The binder, a nanobody, covers a patch of Clostridium thioredoxin made of a strand, the ends of two helices and a neighboring loop. This surface mixes nonpolar side chains with charged and polar ones.

Target sequence: MVKDIFDSNFKEEVLECDKPVVVEFFATWCPHCKALAPVLEKVSEETEGVKFVRMDIDQNLESVRRFNIESTPTLIIFENGEIVDANIGFLPRRQLVDFIQANI

Starting nanobody: QVQLVETGGGLVQPGGSLRLSCTASGFTLSGKMVTWYRQAPGKQRELVAVIVGSRDSTNYTDSVRGRFTISRDNTKNMVYLQMNSLKPEDTAVYYCNVADIPSWGQGTQVTVSS

Structure prediction before any mutation:
Amino acid sequence: MVKDIFDSNFKEEVLECDKPVVVEFFATWCPHCKALAPVLEKVSEETEGVKFVRMDIDQNLESVRRFNIESTPTLIIFENGEIVDANIGFLPRRQLVDFIQANI
Amino acid sequence: QVQLVETGGGLVQPGGSLRLSCTASGFTLSGKMVTWYRQAPGKQRELVAVIVGSRDSTNYTDSVRGRFTISRDNTKNMVYLQMNSLKPEDTAVYYCNVADIPSWGQGTQVTVSS
Repeated sequence: MVKDIFDSNFKEEVLECDKPVVVEFFATWCPHCKALAPVLEKVSEETEGVKFVRMDIDQNLESVRRFNIESTPTLIIFENGEIVDANIGFLPRRQLVDFIQANI
Repeated sequence: QVQLVETGGGLVQPGGSLRLSCTASGFTLSGKMVTWYRQAPGKQRELVAVIVGSRDSTNYTDSVRGRFTISRDNTKNMVYLQMNSLKPEDTAVYYCNVADIPSWGQGTQVTVSS
């Protein structure tokens, strides 16, 4: 399950989470984000011990500015409140799984 | 006091090489998400290359893939951008930025001209 989150709860949902958190920055108008959505949802159901969330860049300007998000999709992995990895751009399923598994 | 300083720019002929450096003071670059951007006159700033995490994972924009290499030296607290096979369209001011650190340097000018 990939939960939609917002600037108002980013700290609680991401920074204070004691599991690794995969954050997708997306836009509703972005074709690559639309293509990634079902893949990310499936991977989220198959991956234990990892929290999956997403943030709409048009609704979350504080986080967009904070992490300087200039393209979508962008995936950032947090662990213990720190950024541990990121991927800029679309990932096919195999590469997405590899990206996540390398960081848990 | 947090600062980022870009160095290494200059005038170079097409096909030439330059190495840019991003030096941080007031914080460490180790593990951080560090991005090189560039901005040509009258154009929007664009992402060039990213290095992130303890494994130094890298990403590049398509126009520089295979020609530019981003790297990090944690002992010197520096991030580099090695630019090879330079083209006139690479002419820009280059900036480094660190995610979650609200600071920008003045950038370093790269000019590729015959």

Numbering runs sequentially along each chain and follows no antibody scheme. Every structure here is predicted, and every binding outcome is inferred from those models, with nothing measured.

At the start, the binder's CDR1 and CDR2 lie along the target strand from Ile83 to Ile88. Its CDR3 meets target Arg66 and Phe67, and its framework reaches target Asn68 and Glu70. Each mutant is made from the best nanobody so far, called the reference, and compared with it.

## Ser57 to histidine

The binder's Ser57, in CDR2, hydrogen-bonds to target Asp85. What happens with histidine in place of Ser57?

The mutant scores below the reference. The model cannot place it reliably, so we can only suppose that a ring fits poorly where a small hydroxyl served.

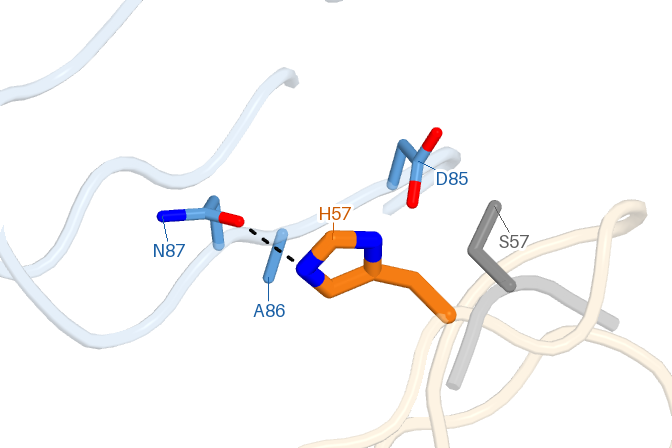
Histidine in place of Ser57 near target Asp85, Ala86 and Asn87, with the old side chain gray, the new one orange and the target's residues blue. Here and below, any dashes link polar atoms that lie close in one sampled model; the description keeps to bonds found in a majority of the models.

## Arg55 to histidine

Also in CDR2, Arg55 forms a salt bridge with target Asp85 and a hydrogen bond with target Asn103. How does histidine in place of Arg55 fare?

It is predicted to be damaging, and no dependable binding arrangement emerges. Histidine, shorter and mostly uncharged, is probably a poor partner for the aspartate.

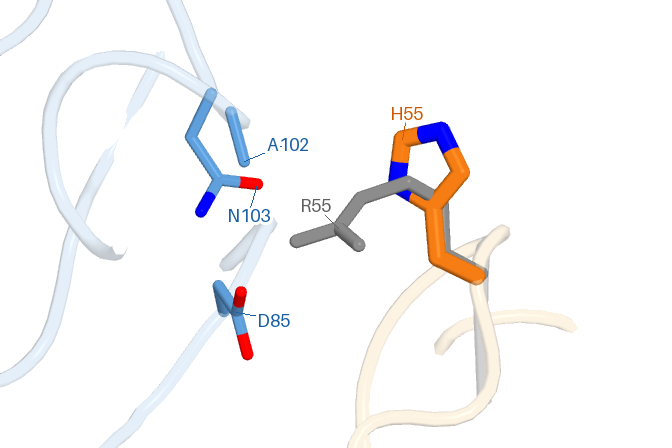
Histidine in place of Arg55, laid onto the reference's pose near target Asp85, Ala102 and Asn103.

## Asn59 to tryptophan

Asn59 of CDR2 hydrogen-bonds to the backbone of target Ile88. What does tryptophan in place of Asn59 do?

This mutant comes out ahead in the prediction and becomes the reference. Tryptophan keeps the backbone bond and also rests against target Ile88, so the gain plausibly comes from combining a hydrogen-bond donor with a broad nonpolar face. Elsewhere, target Asn68 gains a hydrogen bond with binder Asn97 and loses its packing with binder Tyr37.

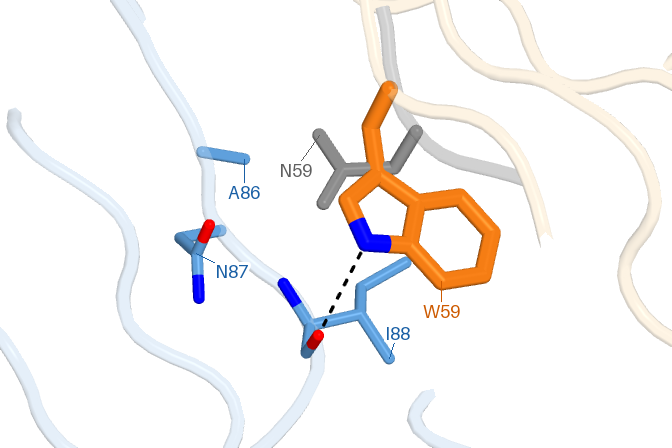
Tryptophan in place of Asn59, with target Ala86, Asn87 and Ile88.

## Ser57 to tyrosine

Binder Ser57 still offers its hydroxyl to target Asp85. What about tyrosine in place of Ser57?

The calculation disfavors it. Tyrosine lies against target Ala86 and Asn87 and bonds to the Ile88 backbone, but gives up Asp85. Binder Met33, Tyr37 and Leu47 also lose contacts, suggesting that the ring is accommodated at their expense.

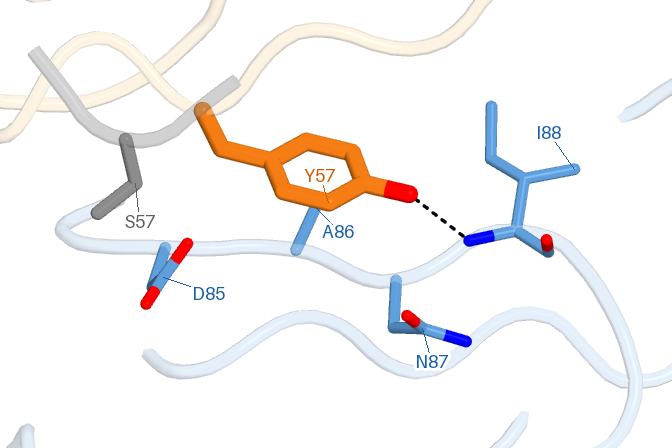
Tyrosine in place of Ser57, beside target Asp85 through Ile88.

## Trp59 to threonine

Binder Trp59 both touches target Ile88 and bonds to its backbone. How does threonine in place of Trp59 compare?

It scores far below the reference. Threonine still touches target Ile88 but lacks the hydrogen bond. The binder shifts, and its Tyr37 and Arg45 let go of target Glu70, so the missing bond may help hold the whole nanobody in position.

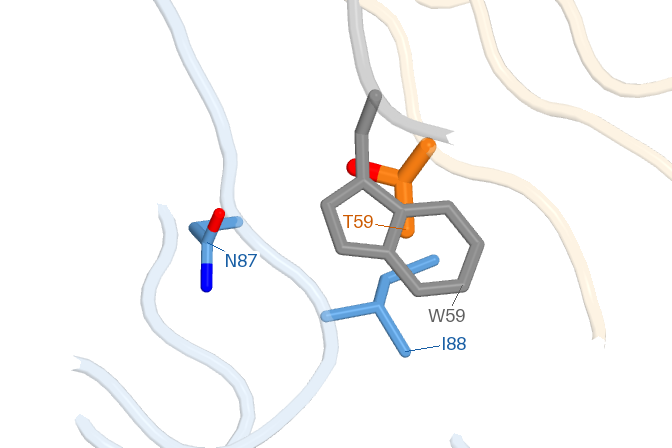
Threonine in place of Trp59, with target Asn87 and Ile88.

## Ala99 to glycine

Ala99, in CDR3, only grazes target Arg66, Phe67 and Ile83. What follows from glycine in place of Ala99?

The mutation is predicted to be tolerated, with no clear gain, and the reference stays. Glycine brushes target Arg65, Arg66 and Asn68, while contacts elsewhere are both made and lost. The alanine methyl apparently contributes little.

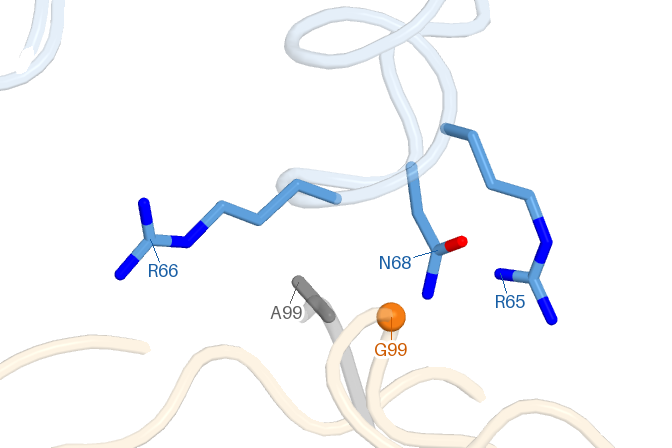
Glycine in place of Ala99 near target Arg65, Arg66 and Asn68, with the old binder laid onto the new pose.

## Arg55 to methionine

In the reference, binder Arg55 pairs with target Asp85 and hydrogen-bonds to target Asn103 and the Ala102 backbone. What is the effect of methionine in place of Arg55?

The predicted effect is strongly negative. Methionine finds no lasting contact with the target, which suggests that length is little use here without arginine's charge and hydrogen-bond donors.

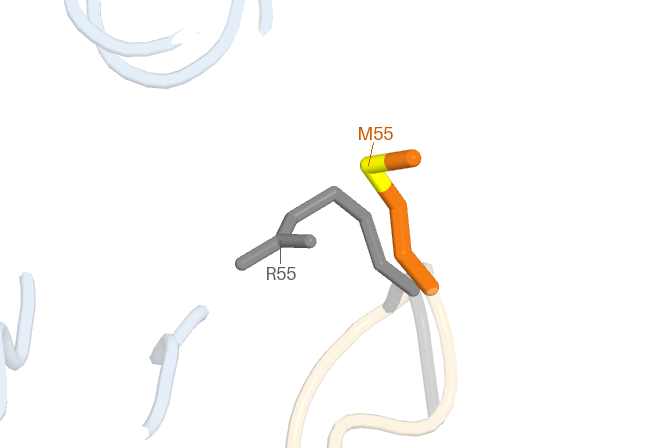
Methionine in place of Arg55, with the old binder laid onto the new pose and no target residue close enough to draw.

## Asp100 to tyrosine

Asp100 of CDR3 lies against target Arg66, holding it by a salt bridge and a bond between their backbones. How does tyrosine in place of Asp100 do?

It comes out far behind in the prediction. The ring meets target Arg66 and Phe67, but both polar links vanish, as does the salt bridge from binder Arg45 to target Glu70. Packing alone seems unable to replace them.

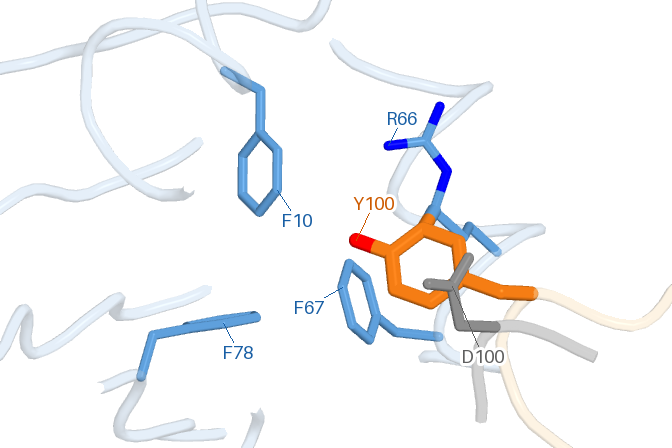
Tyrosine in place of Asp100, among target Phe10, Arg66, Phe67 and Phe78.

## Gly53 to tyrosine

Gly53, in CDR2, makes only glancing contact with target Ile83 and Val84. What comes of tyrosine in place of Gly53?

The mutant scores about level with the reference and is not carried forward. Tyrosine has no consistent target partner, which may be why its bulk matters little. Among other shifts, target Ile83 gains a backbone bond with binder Gly31 and loses touch with binder Met33.

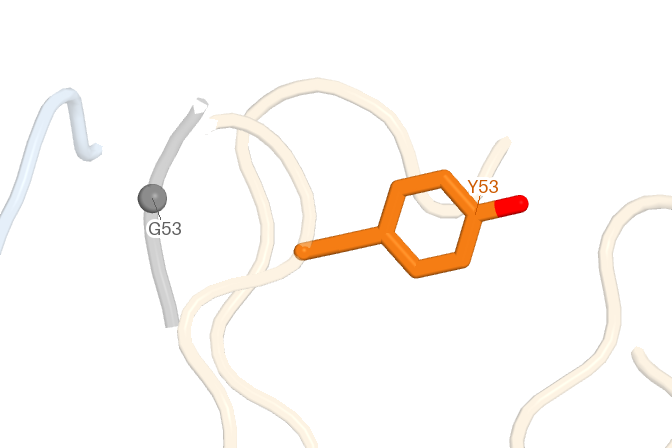
Tyrosine in place of Gly53, with the old binder laid onto the new pose and no target residue near enough to show.

## Ala99 to tryptophan

Binder Ala99 sits just within reach of target Arg66, Phe67 and Ile83. What would tryptophan in place of Ala99 do?

The predicted effect is negative. Tryptophan presses against target Phe67 and Ile83, but the binder moves and its Asp100 loses the backbone bond to target Arg66. Making room for the ring probably costs more than the new packing returns.

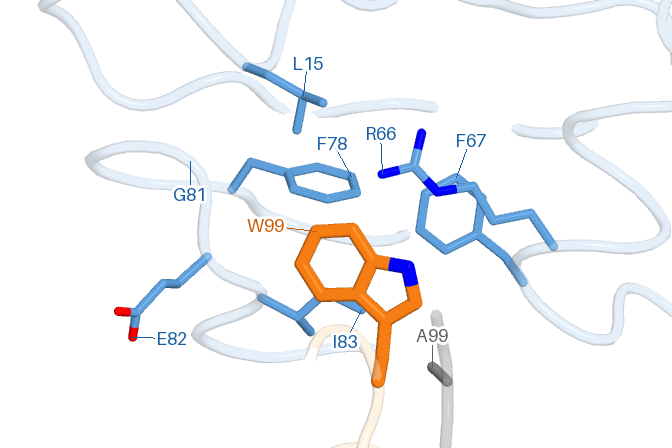
Tryptophan in place of Ala99, with target residues including Arg66, Phe67, Phe78 and Ile83.

## Arg55 to serine

Binder Arg55 links target Asp85 on the strand with Ala102 and Asn103 on a helix. How is serine in place of Arg55 received?

It is strongly disfavored by the calculation, which yields no trustworthy placement. Serine can hydrogen-bond, but presumably lacks the reach and charge this site calls for.

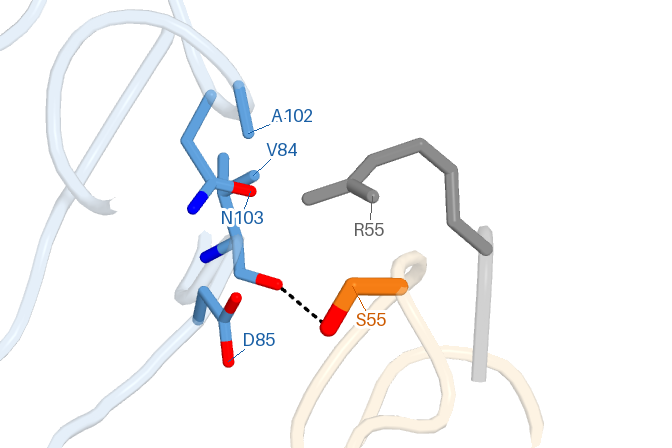
Serine in place of Arg55, with target Val84, Asp85, Ala102 and Asn103.

## Val52 to tyrosine

Val52 of CDR2 rests on target Ile83 and Asp85. Where does tyrosine in place of Val52 leave the design?

The mutant falls far behind in the prediction, and its position on the target is uncertain. A large ring may not fit so close to the strand.

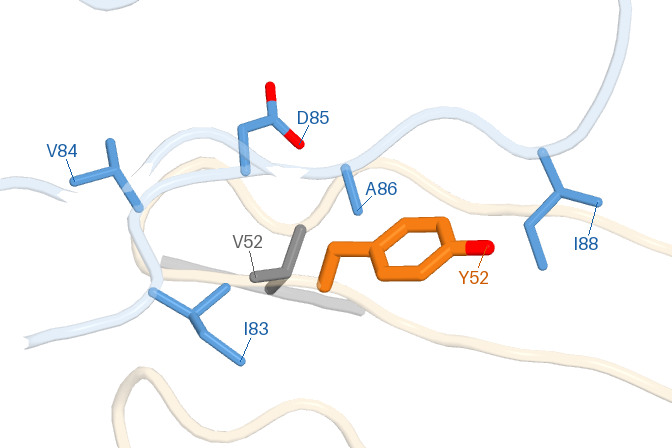
Tyrosine in place of Val52, beside target Ile83 through Ala86 and Ile88.

## Met33 to tryptophan

Met33, in CDR1, nestles against target Ile83 and Ala86. What happens with tryptophan in place of Met33?

This mutation is predicted to be damaging. Tryptophan reaches target Ile76, Ala86 and Ile88 but leaves Ile83, and binder Arg45 loses its salt bridge to target Glu70. Although the patch is nonpolar, a rigid ring may unsettle the surrounding fit.

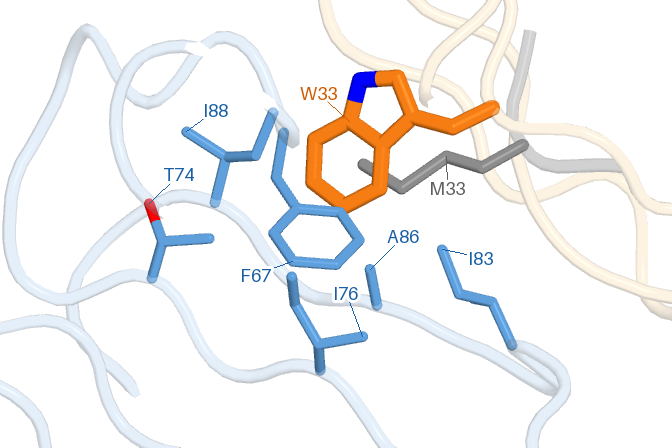
Tryptophan in place of Met33, with target residues including Ile76, Ile83, Ala86 and Ile88.

## Gly53 to serine

Binder Gly53 skims target Ile83 and Val84. How does serine in place of Gly53 fare?

It scores far below the reference. Serine touches target Val84 and bonds to its backbone, while binder Val52 loses target Ile83. Given that tyrosine is tolerated here, the contacts do not readily explain so large a drop.

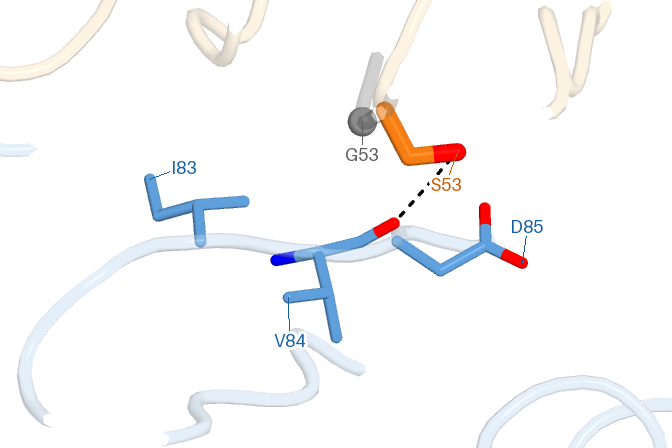
Serine in place of Gly53, with target Ile83, Val84 and Asp85.

## Val52 to isoleucine

Binder Val52 lies against target Ile83 and Asp85. What does isoleucine in place of Val52, one carbon larger, bring?

The mutant comes out behind in the prediction. Isoleucine trades target Ile83 for Ala86, which binder Met33 no longer touches. Together with the tyrosine result, this suggests little spare room.

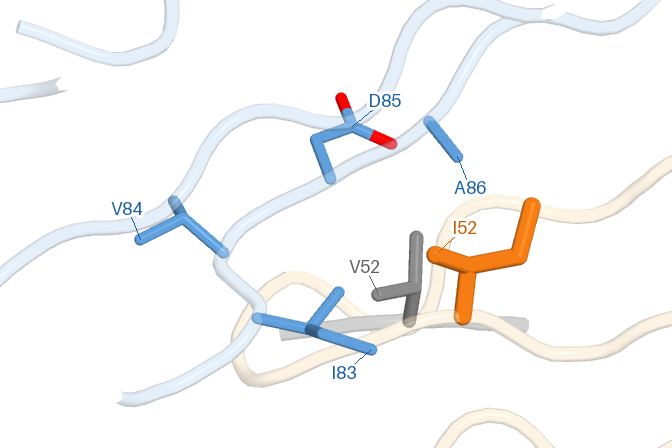
Isoleucine in place of Val52, beside target Ile83 through Ala86.

## Trp59 to serine

Binder Trp59 engages target Ile88 through both packing and a hydrogen bond. What about serine in place of Trp59?

The calculation disfavors it. Serine keeps the bond to the target's backbone but loses the packing, and new contacts from binder Met33, Tyr37 and Val50 do not compensate. Since threonine keeps only the packing, tryptophan's advantage seems to lie in supplying both.

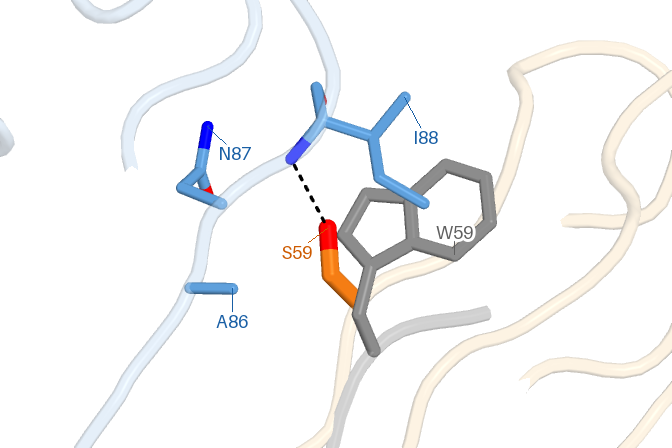
Serine in place of Trp59, with target Ala86, Asn87 and Ile88.

## Asp100 to glutamate

Binder Asp100 holds target Arg66 through its charge and its backbone. How does glutamate in place of Asp100 compare?

It is predicted to be advantageous, and this mutant becomes the reference. Glutamate keeps the links to target Arg66 and also lies against Phe67. Its extra methylene likely improves the packing without sacrificing the salt bridge.

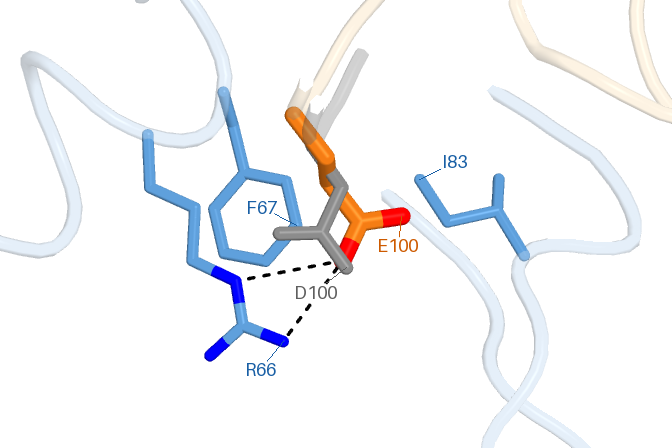
Glutamate in place of Asp100, with target Arg66, Phe67 and Ile83.

## Met33 to leucine

Binder Met33 still spans target Ile83 and Ala86. What is the effect of leucine in place of Met33?

The predicted effect is strongly negative. Leucine retains target Ile83 but loses Ala86, although binder Tyr37 and Val50 gain contacts. Methionine's flexible, unbranched chain may be what lets it touch both, which neither replacement does.

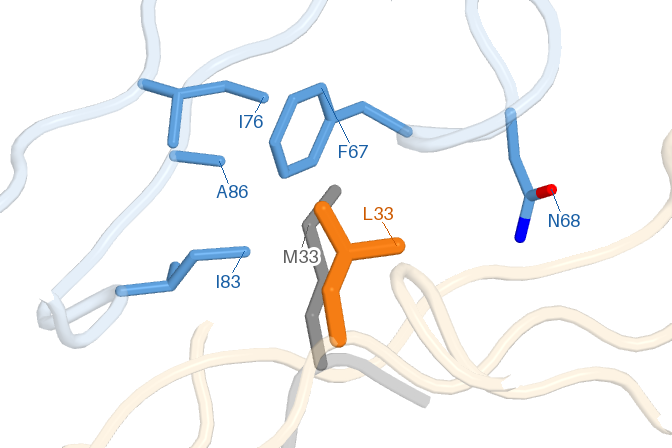
Leucine in place of Met33, with target residues including Ile76, Ile83 and Ala86.

## Glu100 to proline

Binder Glu100 touches target Phe67 and makes a salt bridge and a backbone bond with target Arg66. What follows from proline in place of Glu100?

The mutant scores far below the reference. Proline still touches both target residues but makes neither polar link. Its lack of a charge and of a backbone amide hydrogen probably accounts for the loss.

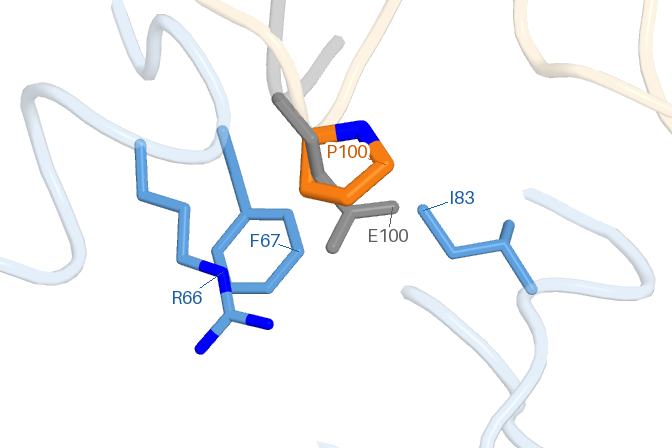
Proline in place of Glu100, with target Arg66, Phe67 and Ile83.

## The design and its interface

The best design carries tryptophan in place of Asn59 and glutamate in place of Asp100. It comes out far ahead of the starting nanobody in the prediction, and its interface is modelled with moderate confidence.

Final sequence: QVQLVETGGGLVQPGGSLRLSCTASGFTLSGKMVTWYRQAPGKQRELVAVIVGSRDSTWYTDSVRGRFTISRDNTKNMVYLQMNSLKPEDTAVYYCNVAEIPSWGQGTQVTVSS

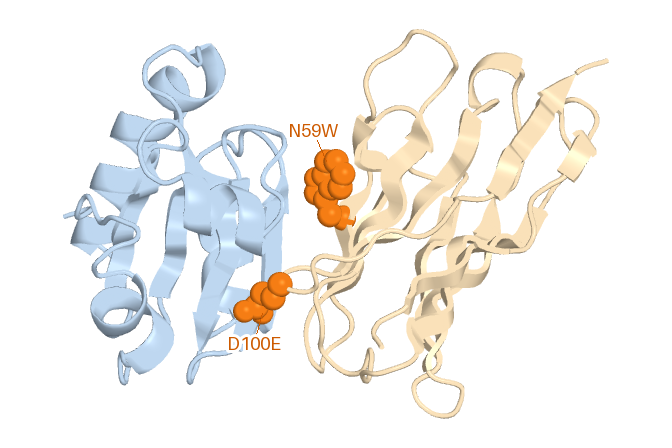
The whole final complex, with the target pale blue, the binder pale orange and the changed side chains, Trp59 and Glu100, as orange spheres.

The predictions favor a binder that meets this target's charges with opposite ones: Arg55 against target Asp85, and Glu100 against target Arg66, with its backbone bond intact and enough length to reach target Phe67. At binder position 59 they favor tryptophan, which both covers target Ile88 and bonds to its backbone. Along the strand they prefer the binder's flexible Met33, compact Val52 and small, polar Ser57. Binder Tyr37, Arg45 and Asn97 engage the target loop at Asn68 and Glu70, though no mutant tests them directly.

The calculations disfavor removing the charge at binder position 55 or 100, adding bulk at 33, 52, 57 or 99, and shrinking Trp59. Even modest changes, such as leucine at 33 or serine at 53, are predicted to be very damaging. On this surface, the favored side chains add packing while keeping the polar bonds their position already makes.